The site on this target, a DUF6265 domain-containing protein from Bacteroidota, mixes acid-rich loops, scattered basic side chains and exposed hydrophobic groups. An antibody Fv has to cover the greasy parts while finding partners for the polar groups it takes out of water. All structures and binding changes here are computed, and none is measured in the lab.

Target: MKKLILIILPLLIFSCKNPAASLVVTEAEATNFDWLLGNWRRTNEQEDRETFESWSKKNKTEYHGFGYTLQNNDTIWKETINLVELNGIWRFEVAGKGETKPTVFKLTKFGKEEFICENPENEFPKLIQYYKEADNLKAMITDEEMKISFNFKKIHSLKKK

Starting Fv: VH: QVQLVQSGAEVRKPGASVKVSCKASGDTSSNFEISWVRQAPGQGLEWMGGIFFFDDKTNYAQAFQGRVTITANESTSTAYMELSSLRSEDTAIYYCARTPPGADFFPYWGAGTLVTVSS VL: DIQMTQSPSTLSASIGDRVTITCRASEGISGGLAWYQQKPGKAPKLLIYKENGLRSGAPSRFSGSGSGTDFTLTISSLQPDDFATYYCQQYYNSPYTFGGGTKLEIK

Predicted structure:
Amino acid sequence: MKKLILIILPLLIFSCKNPAASLVVTEAEATNFDWLLGNWRRTNEQEDRETFESWSKKNKTEYHGFGYTLQNNDTIWKETINLVELNGIWRFEVAGKGETKPTVFKLTKFGKEEFICENPENEFPKLIQYYKEADNLKAMITDEEMKISFNFKKIHSLKKK
Amino acid sequence: QVQLVQSGAEVRKPGASVKVSCKASGDTSSNFEISWVRQAPGQGLEWMGGIFFFDDKTNYAQAFQGRVTITANESTSTAYMELSSLRSEDTAIYYCARTPPGADFFPYWGAGTLVTVSS
Amino acid sequence: DIQMTQSPSTLSASIGDRVTITCRASEGISGGLAWYQQKPGKAPKLLIYKENGLRSGAPSRFSGSGSGTDFTLTISSLQPDDFATYYCQQYYNSPYTFGGGTKLEIK
Repeated sequence: MKKLILIILPLLIFSCKNPAASLVVTEAEATNFDWLLGNWRRTNEQEDRETFESWSKKNKTEYHGFGYTLQNNDTIWKETINLVELNGIWRFEVAGKGETKPTVFKLTKFGKEEFICENPENEFPKLIQYYKEADNLKAMITDEEMKISFNFKKIHSLKKK
Repeated sequence: QVQLVQSGAEVRKPGASVKVSCKASGDTSSNFEISWVRQAPGQGLEWMGGIFFFDDKTNYAQAFQGRVTITANESTSTAYMELSSLRSEDTAIYYCARTPPGADFFPYWGAGTLVTVSS
Repeated sequence: DIQMTQSPSTLSASIGDRVTITCRASEGISGGLAWYQQKPGKAPKLLIYKENGLRSGAPSRFSGSGSGTDFTLTISSLQPDDFATYYCQQYYNSPYTFGGGTKLEIK
């Protein structure tokens, strides 16, 4: 009467008859962006700037990002990001200061430690990629003509502001 | 497409001021900088200064400090450059240029505004 | 201020020639360098960013190289459309200074 639990996959697998389908569903249902969590500092930027990004998790379907850039201790840029699942589709919703309507990018690819989101109607960028590389976070933005890369290292706390 | 539309040509006398406008279109974000670059006849490019639309923070080249004022109107996505105490040497084409997020090179330029300073 | 010294100021060349234009920064700029092409009566046009990143749509005969303080723009086989003035620009630290320009003329 022991080890019945070992033979039976989690309750979510109960809705799937195929063990292979259960494994695929388990990986898909375990899709998360927890590899984003924490505080990050950009390492590949011009000398007079410091860019920071932080990620937190509200629930299984919602992550919040916050990015800002300092130049000579003044905030020159900031944005908020909602990474949210709505109606089975993950969205990357970006809003800058004073923006009442976010710019929405649809996730078109995601894996264990990567996602790509796209908005072909946006002028720049049209595509945003995030991925983890060892302990570092990487991002890239592009529009078919040029791309800009962001290399982030994890930090313990954000710089003020 | 990102487009920068500049105001028309200007003629001024020495000692006057001029104000040139640059309207950005094709992007509603306020997370970019507009810079002003001038070019006198037969001369090279000279960066004058720029403004971040986020907080109206300005940065000026030392050569123009005290004579140039750069402002922005976020609601119209328009930047302005005002140059005072004009001299004949200020005769130039004045360009606005826009940076992409996360870098300060200029993929986007206005067509330029000719400012002529003559007595 | 970071000074950008560009040479030569004028360069005469023939169609098909390999052309090299140089740009030196007064201090290290850590790859924050761009190259622009300007034709008479037109705004400058970005060719190269991050010292060697060719903008999509720019001809593949253009390439950038260099590091630290010394940078080069190369045109591998000069075409009629390439006769123009070329500027380097550092964007590592404000003010974002330009080189003096190189006018590329037909020989």

Numbering runs sequentially along each chain. Binder residues are marked heavy or light, and unmarked residues belong to the target. The starting Fv is the first lead.

## Step 1: CDR-H1 and light framework

In this model, heavy S30I with light Y49K appears to leave the binder far worse at binding. Heavy S30 originally hydrogen-bonds to the K97 backbone and E99, while light Y49 rests on M146 and bonds to the K147 backbone. The variant has no reliable pose, so either loss could matter.

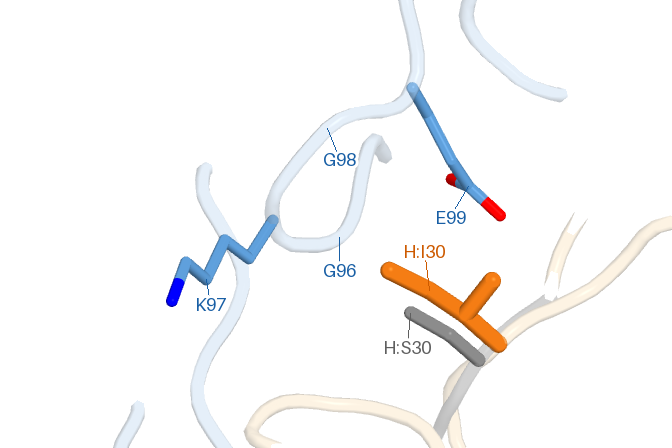
Heavy S30I near K97 and E99, with the old side chain gray, the new one orange and target residues blue. Only one of the repeated predictions is pictured each time, with dashes for its possible hydrogen bonds; the text follows the consensus of the predictions, so the two can differ.

## Step 2: CDR-H2 and light chain

With heavy F52H and light Y49L, S56N and Y92F, the binder likely ranks far below the current lead. These positions contact R49 and I76, M146, E145, and E47, respectively. The model cannot place the variant confidently, and the cause stays unresolved.

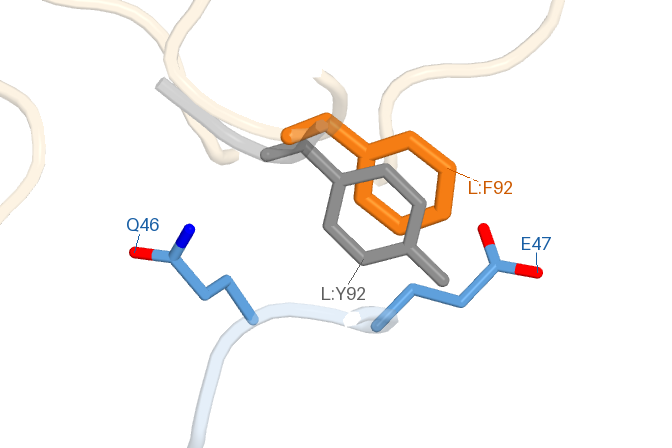
Light Y92F beside Q46 and E47, overlaid on the earlier pose.

## Step 3: CDR-H1 and CDR-H3

Here heavy S30H and Y108F are examined. Predicted binding is diminished. The histidine lies against E99 but lacks serine's bond to K97, and heavy F108 leaves M146, only grazing F124 and D143. Either change could explain the drop.

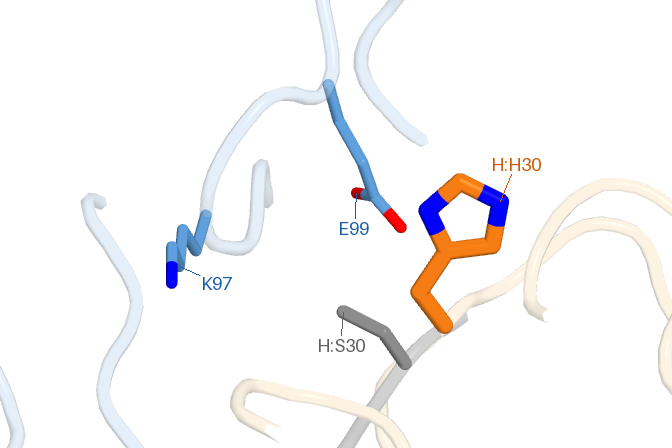
Heavy S30H beside K97 and E99.

## Step 4: CDR-H1

Heavy S29N appears to leave predicted binding no better or worse. Both small polar side chains merely brush E99, suggesting a peripheral position. The starting Fv remains the lead.

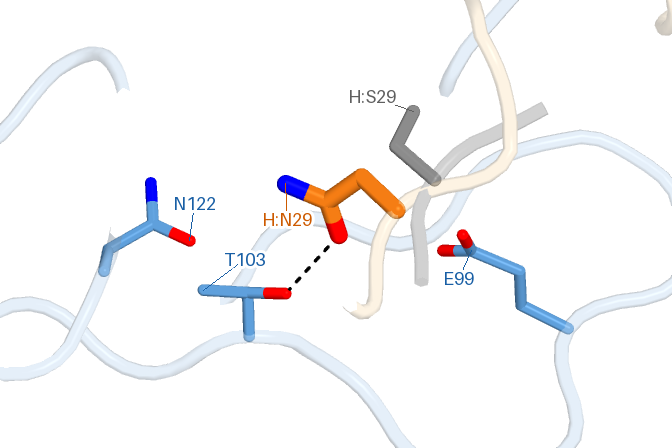
Heavy S29N near E99, T103 and N122.

## Step 5: CDR-H2 and CDR-H3

With heavy F52I and P100E, the binder likely ranks far below the current lead. One removes the ring lying against R49 and I76; the other puts a carboxylate where proline meets hydrophobic M146 and I148. Both are plausible costs, but no dependable pose emerges.

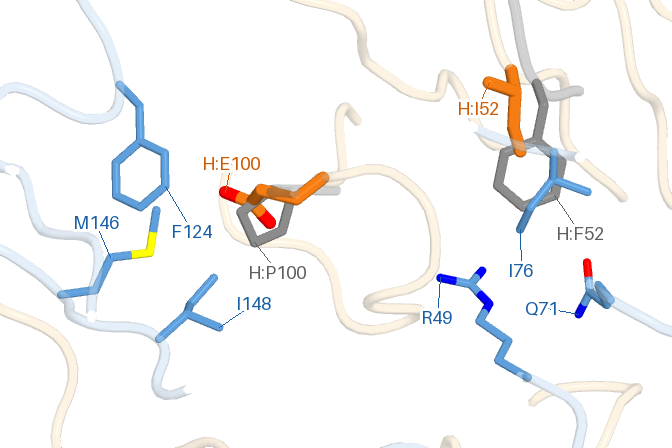
Heavy P100E and F52I overlaid on the earlier pose, with R49, I76, M146 and I148.

## Step 6: CDR-H3

Here heavy P100Q is examined alone. Predicted binding is greatly diminished, and the pose becomes uncertain. Even a neutral replacement is costly, probably because proline both constrains the loop and offers M146 and I148 a compact nonpolar surface. Glutamine and glutamate do neither.

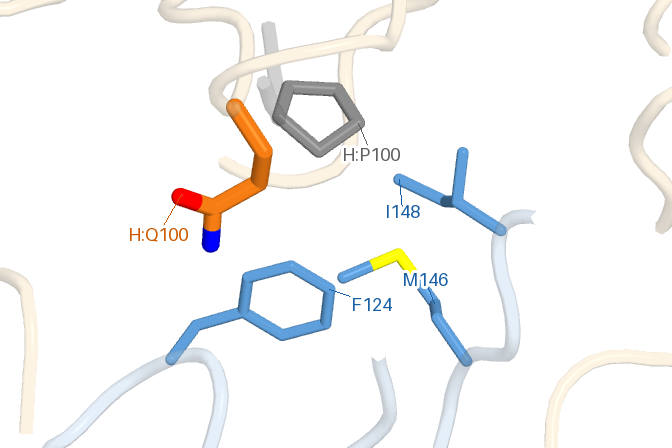
Heavy P100Q near F124, M146 and I148.

## Step 7: CDR-H3 and CDR-L2

In this model, heavy D104R with light S56T appears to weaken binding. Heavy D104 forms a salt bridge with R49, whereas arginine sets a positive charge beside it, despite bonding to Q46 and Q71. Heavy P100 also loses M146. Light T56 keeps the backbone bond to E145, so repulsion is the likelier explanation.

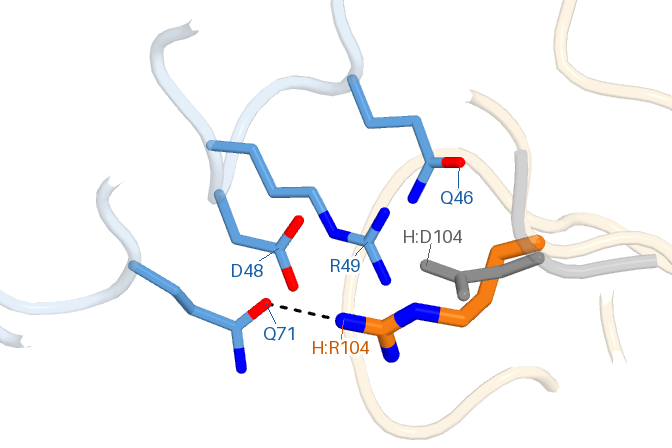
Heavy D104R among Q46, D48, R49 and Q71.

## Step 8: Heavy CDRs and light framework

With heavy F52A, F54Y and D104E plus light Y49F, the binder likely ranks far below the current lead. Together they strip a ring from R49 and I76, add a hydroxyl near W77, lengthen the acid facing R49 and remove the hydroxyl available to K147. Without a trustworthy pose, their effects cannot be separated.

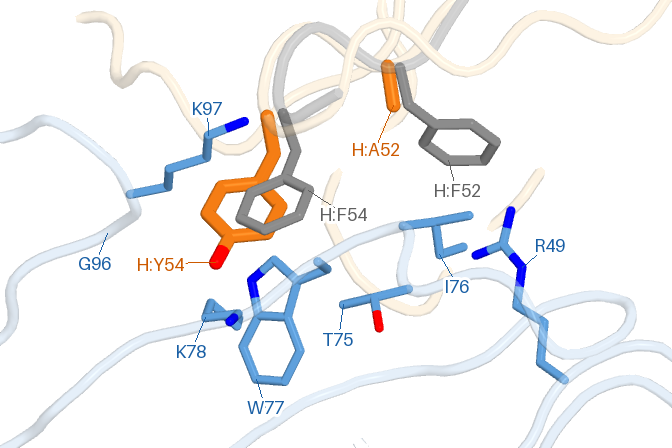
Heavy F54Y and F52A overlaid on the earlier pose, with R49, I76, W77 and K97.

## Step 9: CDR-H1 and CDR-H2

Here heavy N31R and D55S are examined. Predicted binding is enhanced, and both are carried forward. Heavy N31 hydrogen-bonds to W77 and E79; arginine still lies against W77 and forms salt bridges with E79 and E99. Heavy S55 sheds a negative charge and, like the aspartate, only skims T75 and I76. Better charge matching may explain the gain, though neither substitution is isolated.

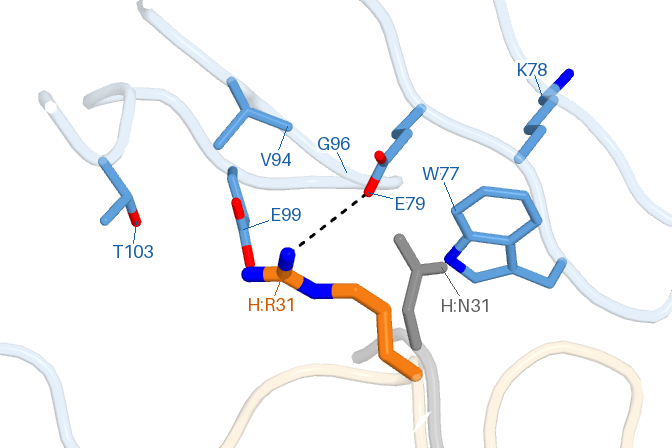
Heavy N31R with W77, E79, V94 and E99.

## Step 10: CDR-H3 and CDR-L3

In this model, heavy P107A with light Y91D appears to leave binding about the same. Alanine preserves the proline's contact with M146, and light position 91 hardly reaches Q46 either way. A small nonpolar group seems sufficient at heavy 107. The lead is unchanged.

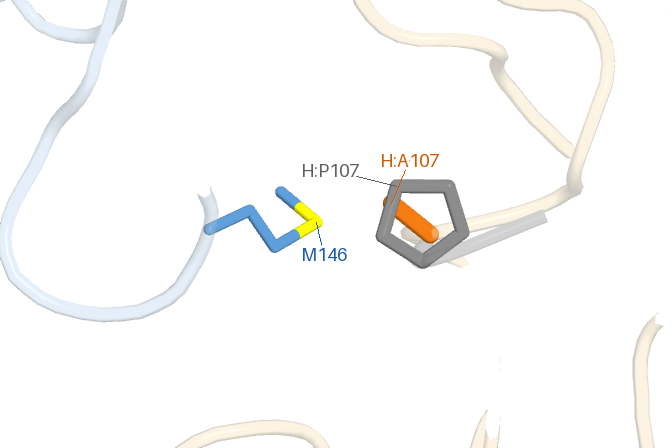
Heavy P107A beside M146.

## Step 11: CDR-H1

With heavy G26P and R31S, the binder likely ranks alongside the current lead and is not kept. Serine gives up the salt bridges to E79 and E99. Proline settles against E123, while heavy D27 loses both its backbone bond and its charge clash there. These effects may offset each other, or the bridges may matter less than they seem to.

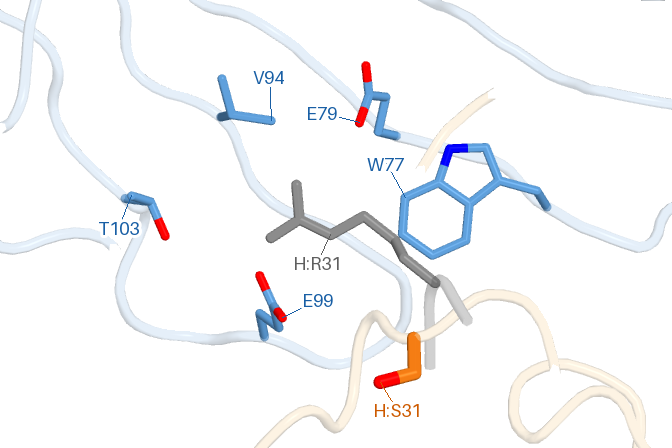
Heavy R31S near W77, E79 and E99.

## Step 12: CDR-H1 and CDR-H2

Here heavy D27L and F52W are examined. Predicted binding is essentially unaffected, so the lead stands. Leucine removes the repulsion with E123 but also loses the backbone bond. Tryptophan covers R49 and I76 as phenylalanine does, suggesting that either large aromatic suits this surface.

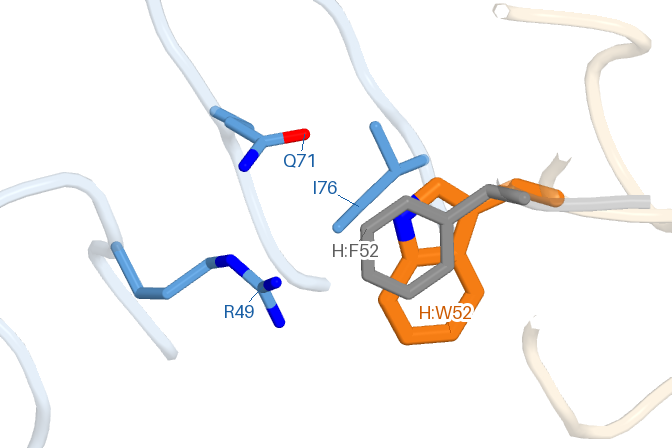
Heavy F52W with R49, Q71 and I76.

## Step 13: Heavy CDRs and CDR-L2

In this model, heavy S30L, F32Y and F54A with light R55F appear to improve binding, and this becomes the current lead. Light F55 trades a salt bridge with E145 for packing against E145 and M146, while heavy Y108 gains a hydrogen bond to E145. Heavy L30 meets G98, where the lead's serine only grazes K97.

Heavy A54 retains just W77 from phenylalanine's broad contact with T75 through K78 and K97. Heavy 32 makes no steady contact before or after. Extra cover for M146 may help, but the credit belongs to the set.

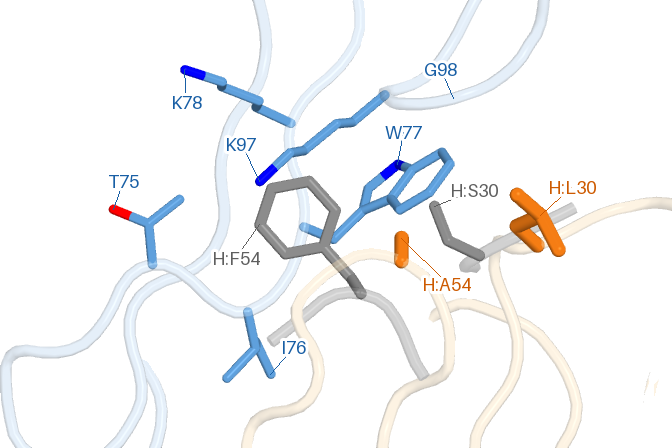
Heavy F54A and S30L near I76, W77, K97 and G98.

## Step 14: Light framework and CDR-L2

With light Y49G and F55H, the binder likely ranks far below the current lead. Glycine loses both the M146 packing and the K147 backbone bond. Histidine keeps M146 but loses E145, and heavy F105 and Y108 lose contacts with M146 and E145, respectively. The aromatic enclosure around the methionine seems to come apart.

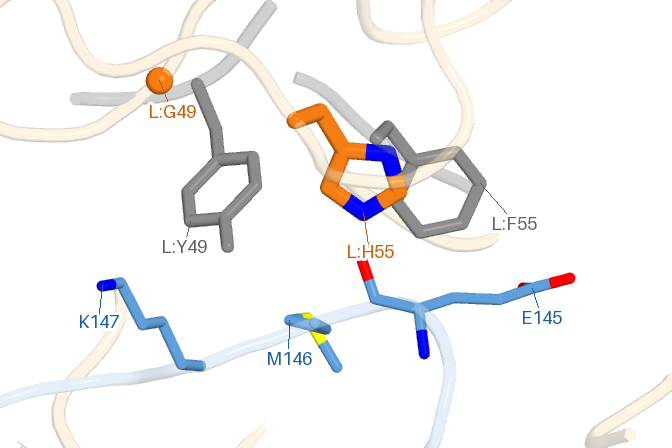
Light F55H and Y49G around E145, M146 and K147.

## Step 15: CDR-H3

Here heavy D104S is examined alone. Predicted binding is enhanced, giving a new lead. Serine replaces the R49 salt bridge with a hydrogen bond and engages Q46 through both backbone and side chain. Light Y96 also gains contact with D48. A small neutral group probably satisfies these partners without the cost of desolvating a charge near acidic E47 and D48.

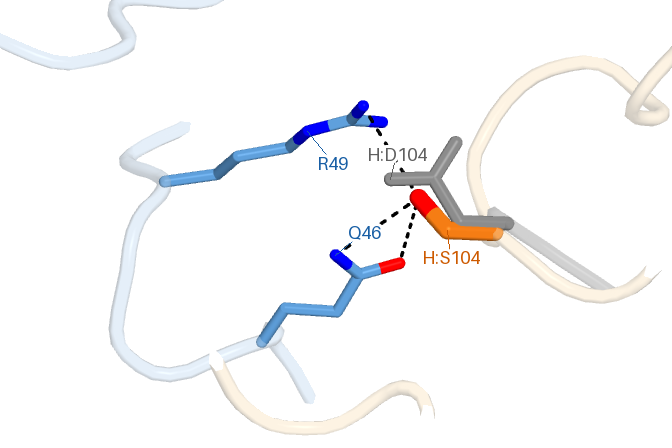
Heavy D104S with Q46 and R49.

## Step 16: CDR-H1 and CDR-L3

In this model, heavy R31I with light Y91K appears to weaken binding. Isoleucine loses arginine's contacts with W77, E79, V94 and E99. Light K91 still bonds to Q46 but brings positive charge near R49, and heavy P100 leaves M146 and I148. Since serine is tolerated at heavy 31 in step 11, the lost salt bridges may not be the whole explanation.

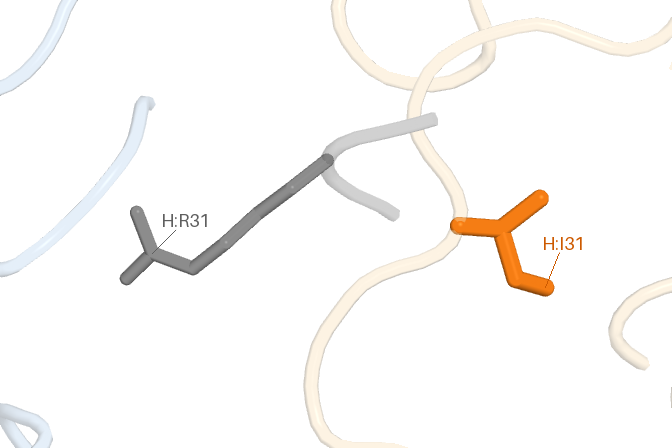
Heavy R31I, with the earlier binder overlaid on the new pose and no target residue close enough to draw.

## What this target wants

The best design comes from step 15 and is predicted to bind far better than the start. It carries heavy S30L, N31R, F32Y, F54A, D55S and D104S, plus light R55F.

Final Fv: VH: QVQLVQSGAEVRKPGASVKVSCKASGDTSLRYEISWVRQAPGQGLEWMGGIFFASDKTNYAQAFQGRVTITANESTSTAYMELSSLRSEDTAIYYCARTPPGASFFPYWGAGTLVTVSS VL: DIQMTQSPSTLSASIGDRVTITCRASEGISGGLAWYQQKPGKAPKLLIYKENGLFSGAPSRFSGSGSGTDFTLTISSLQPDDFATYYCQQYYNSPYTFGGGTKLEIK

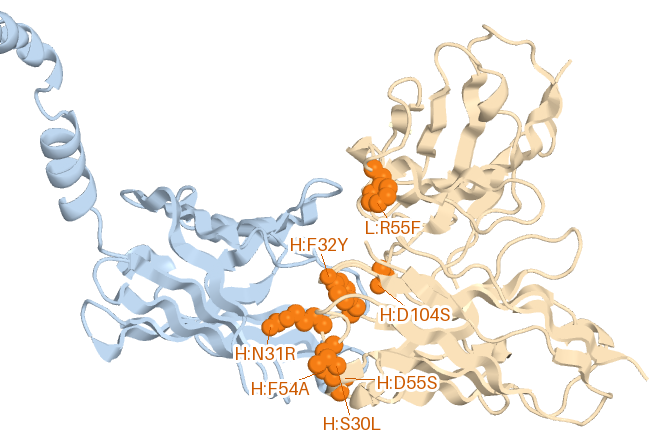
The final complex, with the target pale blue, the binder pale orange and substituted side chains as orange spheres.

The predictions favor nonpolar cover for M146 and I148, built from heavy P100 and F105, with heavy Y108 and light Y49 and F55 closing around the methionine. The evidence for keeping heavy P100 is direct. Every variant replacing light Y49 fares much worse, though always alongside other substitutions.

Against R49 and I76, the model favors phenylalanine or tryptophan at heavy 52. Between Q46 and R49, it prefers serine to aspartate at heavy 104. Arginine at heavy 31 complements E79 and E99 but is not shown to be essential, and heavy 54 can be small in the combination tested.

The predictions argue against polar replacements for heavy P100, stripping aromatics from around M146 and, more tentatively, positive charge beside R49.